The target is the stage 0 sporulation protein A homolog from Eubacteriales: MGNRHSVLLVDEDNNICNYLNTILSMNNYDIIRAKDGSEAFMMITSYCPDIILLELSLPDMDGMRIIKSVREWSAIPIIVVSSRTHERDKIKALDLGADDYITKPFGNGELLARIRTALRHIRNSDGVNETAERGVFVCDDFVIDFDRRCLTVEGKAVHLTQNEYKIVALLAKYAGRVLTYEYIIKCIWGPKVESDNQILRVNMANIRHKIEKTPSTPKYIITEIGVGYRMIESPN

The starting design is an 80-residue minibinder: GERERLMRERRRLAREARGLYRQLLEMHQERREVAAASPPGDPDAERFYVRLDGDIAAVARELFGVLVRRLAVFDALDRL

A model of the two together, with the target as the first chain:
Amino acid sequence: MGNRHSVLLVDEDNNICNYLNTILSMNNYDIIRAKDGSEAFMMITSYCPDIILLELSLPDMDGMRIIKSVREWSAIPIIVVSSRTHERDKIKALDLGADDYITKPFGNGELLARIRTALRHIRNSDGVNETAERGVFVCDDFVIDFDRRCLTVEGKAVHLTQNEYKIVALLAKYAGRVLTYEYIIKCIWGPKVESDNQILRVNMANIRHKIEKTPSTPKYIITEIGVGYRMIESPN
Amino acid sequence: GERERLMRERRRLAREARGLYRQLLEMHQERREVAAASPPGDPDAERFYVRLDGDIAAVARELFGVLVRRLAVFDALDRL
Repeated sequence: MGNRHSVLLVDEDNNICNYLNTILSMNNYDIIRAKDGSEAFMMITSYCPDIILLELSLPDMDGMRIIKSVREWSAIPIIVVSSRTHERDKIKALDLGADDYITKPFGNGELLARIRTALRHIRNSDGVNETAERGVFVCDDFVIDFDRRCLTVEGKAVHLTQNEYKIVALLAKYAGRVLTYEYIIKCIWGPKVESDNQILRVNMANIRHKIEKTPSTPKYIITEIGVGYRMIESPN
Repeated sequence: GERERLMRERRRLAREARGLYRQLLEMHQERREVAAASPPGDPDAERFYVRLDGDIAAVARELFGVLVRRLAVFDALDRL
């Protein structure tokens, strides 16, 4: 039975950990617990968990330090689950390499869906989706072929500029994961481009106009307000 | 200077940690594969688990030591 994923919970709050243990156990996860950052490192090395749920406010260190340290040597999925709600903290965690950020309080369905999404993004050193490595990403009628550099929606070819294609391809490679505005801009235009996100917003508006039936209520590319964008992942 | 020395040590320890972690992942994968291919209670598989779990523990201890040294380097860099 190598199909049960193990989840490391890093949080000092026994009530939250007991609650999460109950929910995750009922959903066929094996649970490992750490009450602080030092114990988290020990549990990672001892058990090699499949995913980490990380509270940032820990008694011995800031959880941001754990993200930064782990990303120097591991691509293990990290979802931050924290009472810190400020957009600065969300952006910093994601930029340090967290795969997602969930604020407390959270819905159980949301948590479980994000865990499934993070686990589907298994496995290479840079976190690229396994579906993307097969050369094609599919979400309902949205199909992108990375080798041919072409996109179809409802079976019809969609013409994208070079930058529009690069943005869509980047989001599709990390489907389900929130990519911050700054990360996308750096990937497409390099690190020296203006920080006000306008070039990205204009490109995204054009992309949505081309791929969405109703651009104001997008189906494929979702805005995570104040944070970035996410490509919707669908069952294939 | 001291900062440059610490940054080199940080990078060296990061490379060491990556190698040890990859080794651990491979050993855990091998354990899962043998378990999936073996009937419950198979004496050959059980002997394999005993040896492999000992090796896993040794590599895990080494990796943890590297991570502790990395924390010390981070702390020293913060003081600069």

The target site has a largely nonpolar middle formed by F41, M42, T45 and W73. S46, Y47 and C48 lie to one side, and the polar R65, K68, S69 and E72 to the other. The binder covers it with two helices.

All structures and binding outcomes here are computational predictions, and none comes from an assay. Each mutant is compared with its parent, the best design so far.

## Mutant 1: L67→D

Problem: Binder L67, on helix 2, rests against target F41 and W73. Is the L67→D variant worth pursuing for binding?

Solution: No, it is predicted to bind far worse, and the parent stays. No reliable bound arrangement emerges, probably because burying a charged aspartate against two aromatic rings is costly.

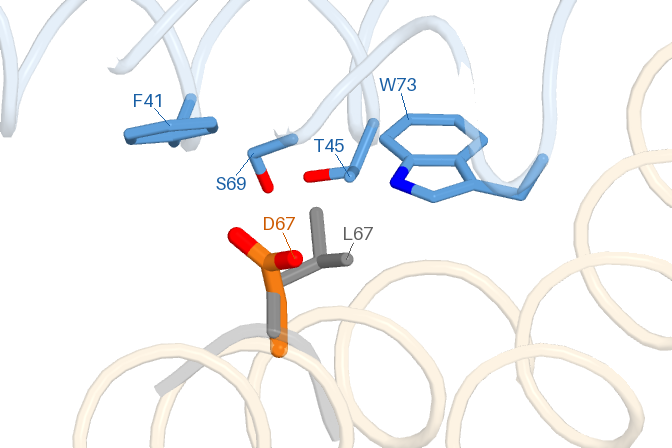
Binder L67→D, with the old side chain gray, the new one orange, and target F41, T45, S69 and W73 blue. Dashes in these pictures mark polar contacts in a single prediction; the discussion ignores those that don't recur across predictions.

## Mutant 2: R18→K and L63→N

Problem: Binder R18, on helix 1, hydrogen-bonds to the target's E72 backbone and touches W73. Binder L63, on helix 2, meets target T45. If we make R18→K and L63→N, do we lose affinity?

Solution: Yes, predicted affinity falls steeply, and both are dropped. The binder's placement becomes uncertain. Lysine may lose arginine's contacts, or asparagine may be too polar, but the pair cannot tell us which.

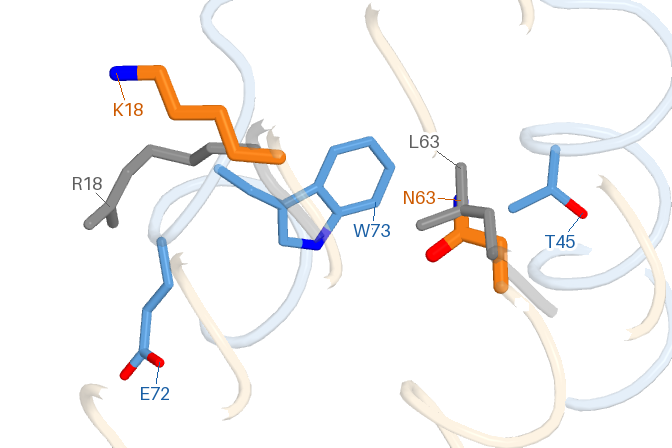
Binder R18→K and L63→N with target T45, E72 and W73.

## Mutant 3: L63→Y and F64→Q

Problem: Binder L63 touches target T45, and its neighbor F64 covers target F41 and M42. What is the call on L63→Y with F64→Q: keep, cut, or indifferent?

Solution: Cut; computed binding worsens greatly, with no dependable model of the complex. Crowding by tyrosine and loss of the phenylalanine ring are both possible causes, and neither is isolated.

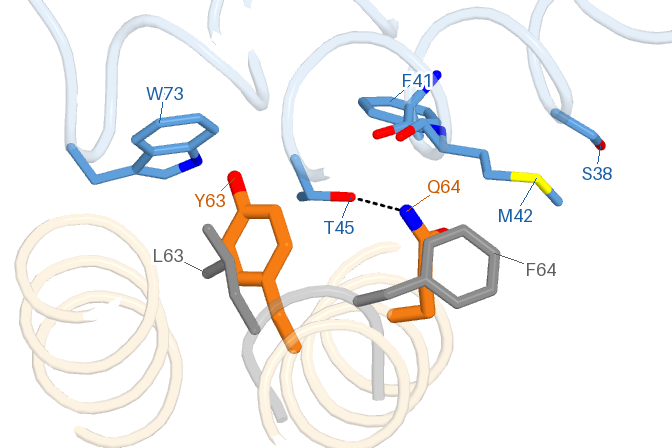
Binder L63→Y and F64→Q with target F41, M42, T45 and W73.

## Mutant 4: L63→M

Problem: Binder L63 has target T45 as its partner. Following L63→M, how does the binder compare with its parent?

Solution: It is predicted to bind better and becomes the parent. Methionine keeps T45 and also reaches target W73, probably because its unbranched chain extends farther. Elsewhere, binder Y21 gains contact with target C48, and binder H28 a hydrogen bond to the target's S46 backbone.

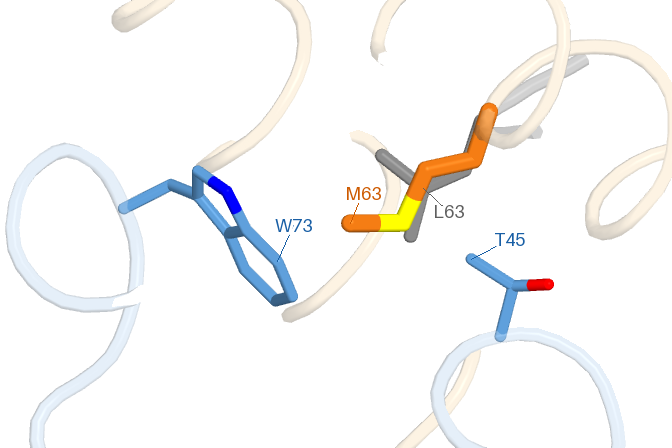
Binder L63→M with target T45 and W73.

## Mutant 5: H28→I

Problem: Binder H28, on helix 1, hydrogen-bonds to the target's S46 backbone and lies against Y47 and C48. After H28→I, how well does this binder bind?

Solution: Much less well than before, by prediction, so histidine stays. Isoleucine retains only C48. Its side chain cannot hydrogen-bond, which, along with the lost Y47 contact, plausibly explains the drop.

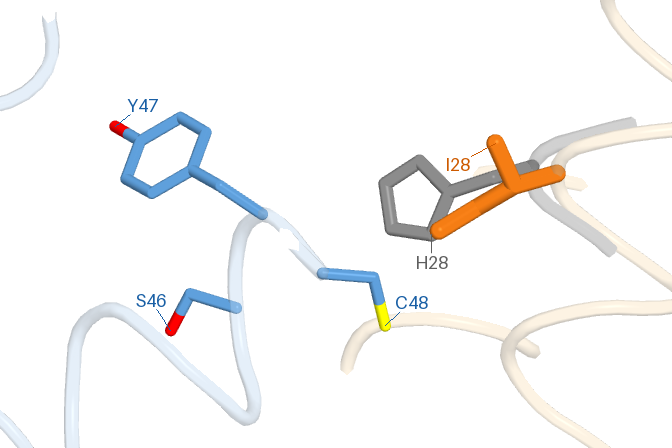
Binder H28→I with target S46, Y47 and C48.

## Mutant 6: M63→W

Problem: Binder M63 spans target T45 and W73. How would you rate M63→W for binding?

Solution: Very harmful, the prediction says, and methionine remains. No convincing complex forms in the model. A large, rigid ring probably cannot fit where the flexible chain does.

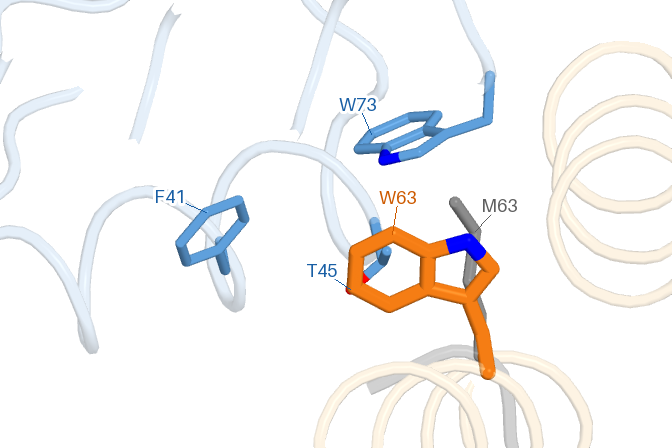
Binder M63→W with target F41, T45 and W73.

## Mutant 7: R10→F and L71→H

Problem: Binder R10, on helix 1, forms a salt bridge with target E72. Binder L71, on helix 2, touches target F41 and R65. Is the variant with R10→F and L71→H worth pursuing?

Solution: Not for binding, which is predicted to be about unchanged, so the parent stays. F10 only grazes E72, while H71 leaves F41 and hydrogen-bonds to R65. Binder R70 and F74 lose some contacts, and binder Y21 gains target I44. Gains and losses may cancel.

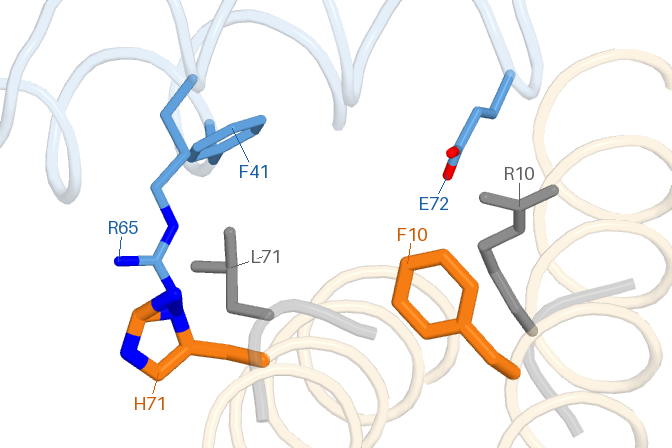
Binder R10→F and L71→H with target F41, R65 and E72.

## Mutant 8: Y21→F

Problem: Binder Y21, on helix 1, nestles against target C48, W73 and S74. If we make Y21→F, do we lose affinity?

Solution: Yes, predicted affinity falls, and tyrosine stays. Phenylalanine keeps those partners and adds target I44, though binder L24 loses target C48. The contacts do not clearly explain the result; a polar group on the ring may suit these loops.

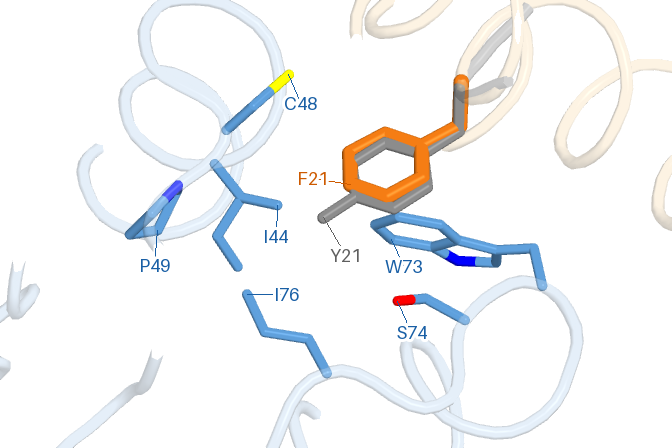
Binder Y21→F with target I44, C48, W73 and S74.

## Mutant 9: L25→F

Problem: Binder L25, on helix 1, sits against target C48. What is the call on L25→F: keep, cut, or indifferent?

Solution: Cut; modelled binding worsens. The ring scarcely reaches C48, and binder L24 loses it, although binder R32 gains a salt bridge with target D50. Leucine's shape probably fits this loop better.

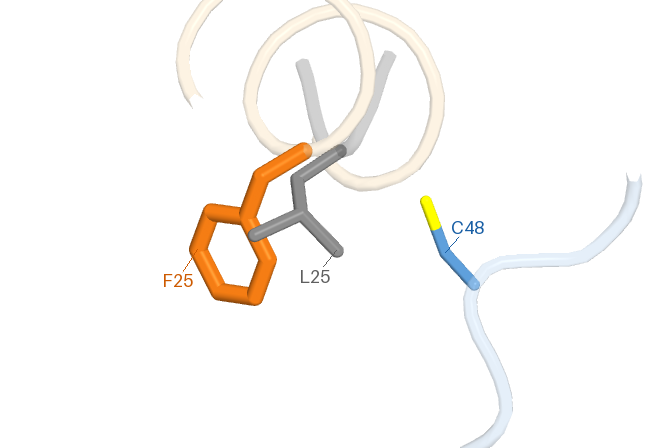
Binder L25→F with target C48.

## Mutant 10: R10→Y

Problem: Binder R10 lies against target E72 and pairs with its charge. Following R10→Y, how does the binder compare with its parent?

Solution: It is expected to bind comparably, and the parent stays. Tyrosine touches E72 and hydrogen-bonds to it, perhaps standing in for the salt bridge. Binder F74 shifts from target S69 to K68, and binder L24 and R70 lose contacts without evident cost.

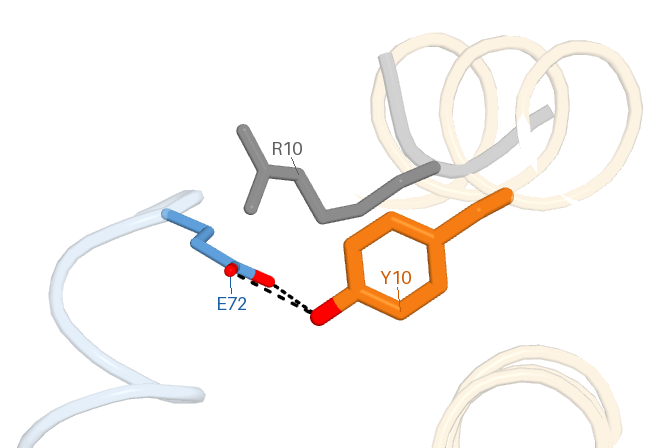
Binder R10→Y with target E72.

## Mutant 11: R70→H

Problem: Binder R70, on helix 2, hydrogen-bonds to target S69, including its backbone, and forms a salt bridge with E72. After R70→H, how well does this binder bind?

Solution: Far better than before, by prediction, making this the new parent. Histidine touches and hydrogen-bonds to both S69 and E72. Binder Y21 also gains target I44, and binder F74 gains target K68. A shorter polar side chain may let the helices settle more snugly.

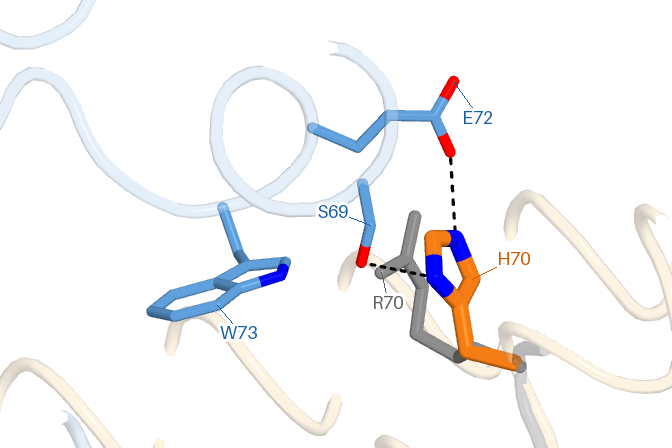
Binder R70→H with target S69, E72 and W73.

## Mutant 12: L25→F and L71→M

Problem: Binder L25 meets target C48, and binder L71 meets target F41. How would you rate L25→F with L71→M for binding?

Solution: Harmful, according to the prediction, and neither is kept. Methionine holds F41 and adds target R65, while F25 again only brushes C48. Since L25→F alone hurts an earlier parent, it is the likelier cause.

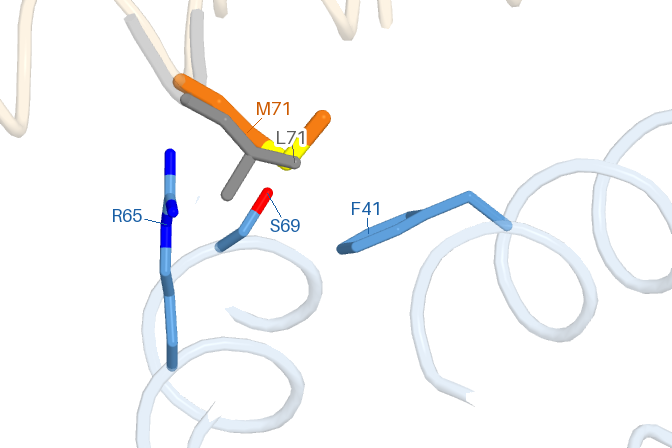
Binder L71→M with target F41, R65 and S69.

## Mutant 13: L52→V

Problem: Binder L52, on helix 2, makes no lasting contact with the target. Is the L52→V variant worth pursuing for binding?

Solution: Not for binding; the prediction is about unchanged, and the parent stays. Valine does not engage the target either, which probably explains the lack of effect.

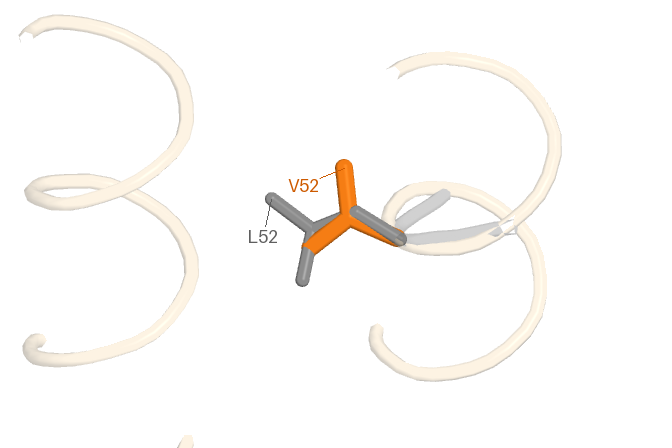
Binder L52→V, with no target residue near enough to draw.

## Mutant 14: F64→R

Problem: Binder F64 lies over target F41 and M42. If we make F64→R, do we lose affinity?

Solution: No, predicted affinity holds about level, and the parent stays. Arginine gives up F41 but lies along target M42 and T45 and hydrogen-bonds to T45 and S46. These bonds may compensate for the missing ring.

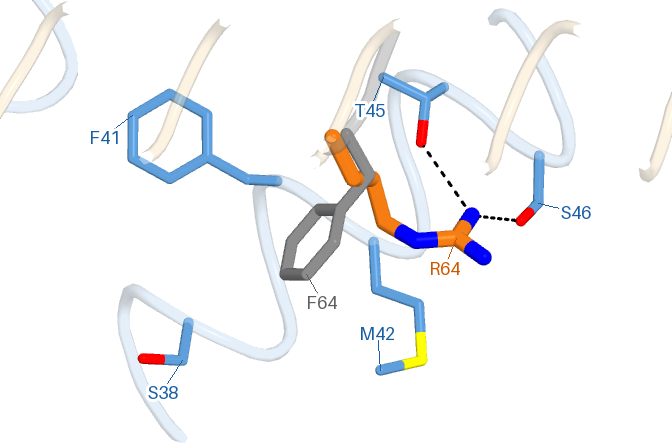
Binder F64→R with target F41, M42, T45 and S46.

## Mutant 15: R69→Q

Problem: Binder R69, on helix 2, has no consistent target partner. What is the call on R69→Q: keep, cut, or indifferent?

Solution: Indifferent; computed binding is flat, so arginine remains. Glutamine finds no partner either, suggesting that this charge matters little to the interface.

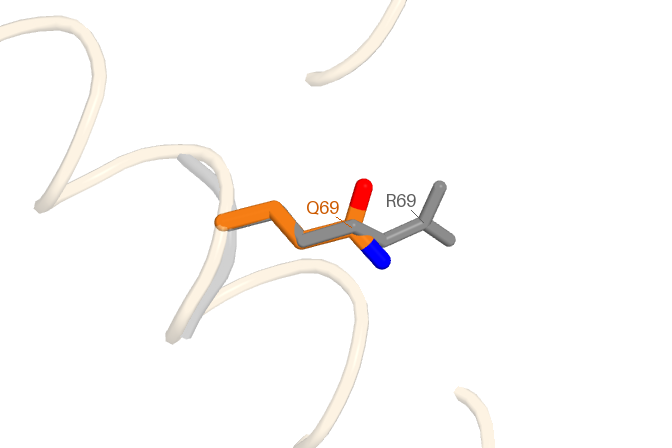
Binder R69→Q, with no target residue near enough to draw.

## Mutant 16: L52→V and H70→Q

Problem: Binder L52 sits off the interface, while binder H70 touches and hydrogen-bonds to target S69 and E72. Following L52→V and H70→Q, how does the binder compare with its parent?

Solution: It is predicted to bind better, and both replacements carry forward. Glutamine keeps the contact and hydrogen bond with S69 but releases E72, and binder L71 gains target R65. L52→V alone is neutral on this parent, so H70→Q probably drives the gain. The contacts do not fully explain why.

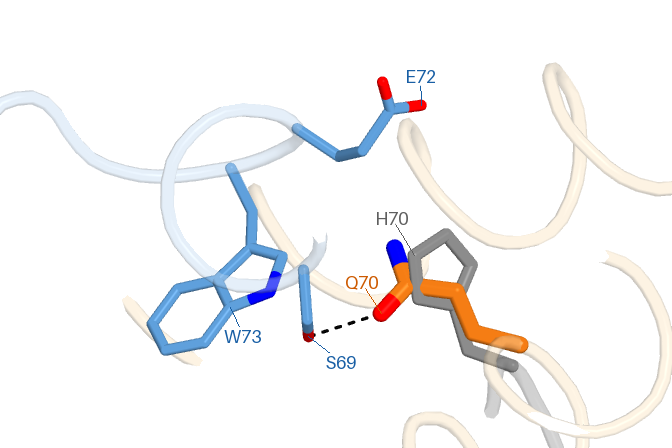
Binder H70→Q with target S69, E72 and W73.

## Mutant 17: R10→H and H28→F

Problem: Binder R10 pairs with target E72, near the like charge of K68. Binder H28 hydrogen-bonds to the target's S46 backbone and touches Y47 and C48. After R10→H and H28→F, how well does this binder bind?

Solution: Less well than before, by prediction, so the parent stays. H10 touches E72 without a salt bridge, and F28 touches S46, Y47 and C48 without a hydrogen bond. Binder D78 gains a salt bridge with target R65, while binder Y21 and F74 lose contacts. Earlier mutants make position 28 the stronger suspect, though this pair does not isolate it.

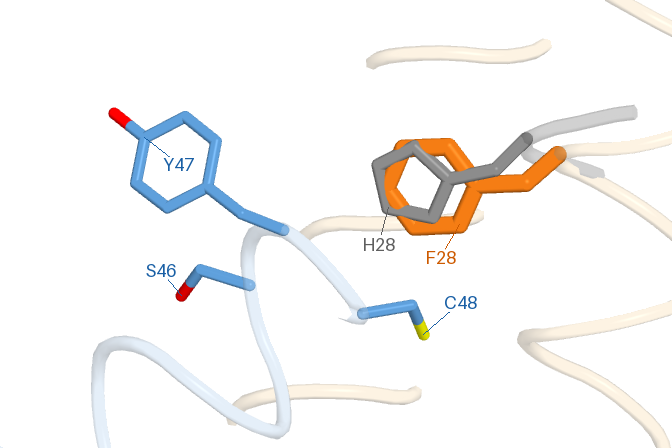
Binder H28→F with target S46, Y47 and C48.

## Mutant 18: Y21→W

Problem: Binder Y21 now contacts target I44, C48, W73 and S74. How would you rate Y21→W for binding?

Solution: Neutral, the prediction suggests, and tyrosine stays. Tryptophan keeps these partners and hydrogen-bonds to S74. Like tyrosine, and unlike phenylalanine, it combines an aromatic ring with a polar group, which may be what suits this spot.

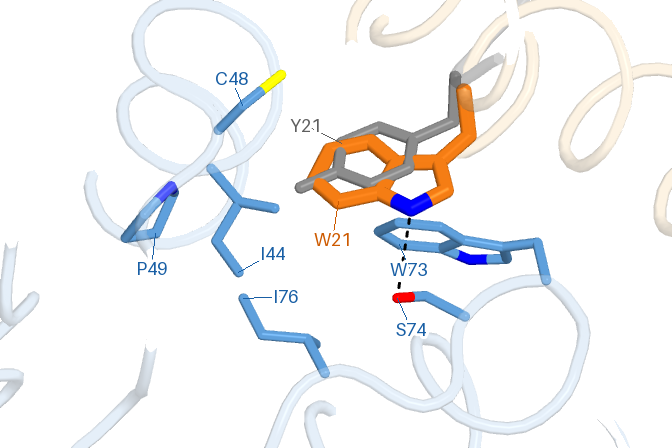
Binder Y21→W with target I44, C48, W73 and S74.

## What the target wants

The best design is mutant 16, which carries L52→V, L63→M and R70→Q relative to the start and is predicted to bind far better than it.

Its sequence is: GERERLMRERRRLAREARGLYRQLLEMHQERREVAAASPPGDPDAERFYVRVDGDIAAVAREMFGVLVRQLAVFDALDRL

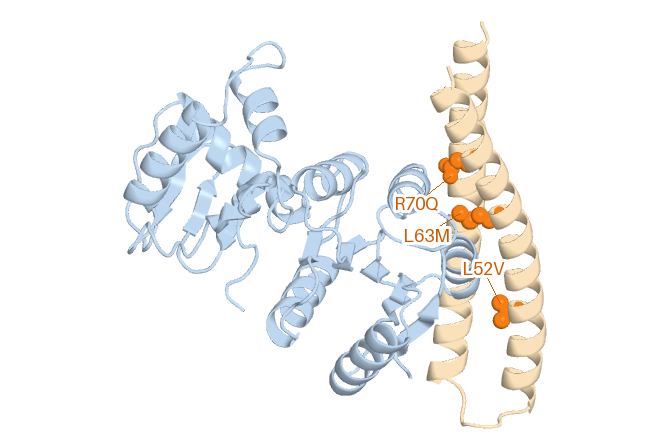
The final complex, with the target pale blue, the binder pale orange, and side chains that differ from the start as orange spheres.

The predictions favor a nonpolar center, with binder L67 against target F41 and W73 and a flexible M63 across target T45 and W73. They argue against aspartate at 67 and bulky rings at 63. On helix 1, they favor an aromatic with a polar group at 21, leucine over phenylalanine at 25, and histidine at 28, where nonpolar replacements forfeit the hydrogen bond to the target's S46 backbone.

At binder position 70, they favor a polar side chain shorter than arginine that hydrogen-bonds to target S69, with glutamine apparently best; a salt bridge to target E72 is unnecessary there. Binder positions 10 and 64 tolerate quite different chemistry, and the single replacements at 52 and 69 matter little. Binder R18, F74 and D75 also contact the target in the model, but none is varied alone, so their individual worth remains unknown.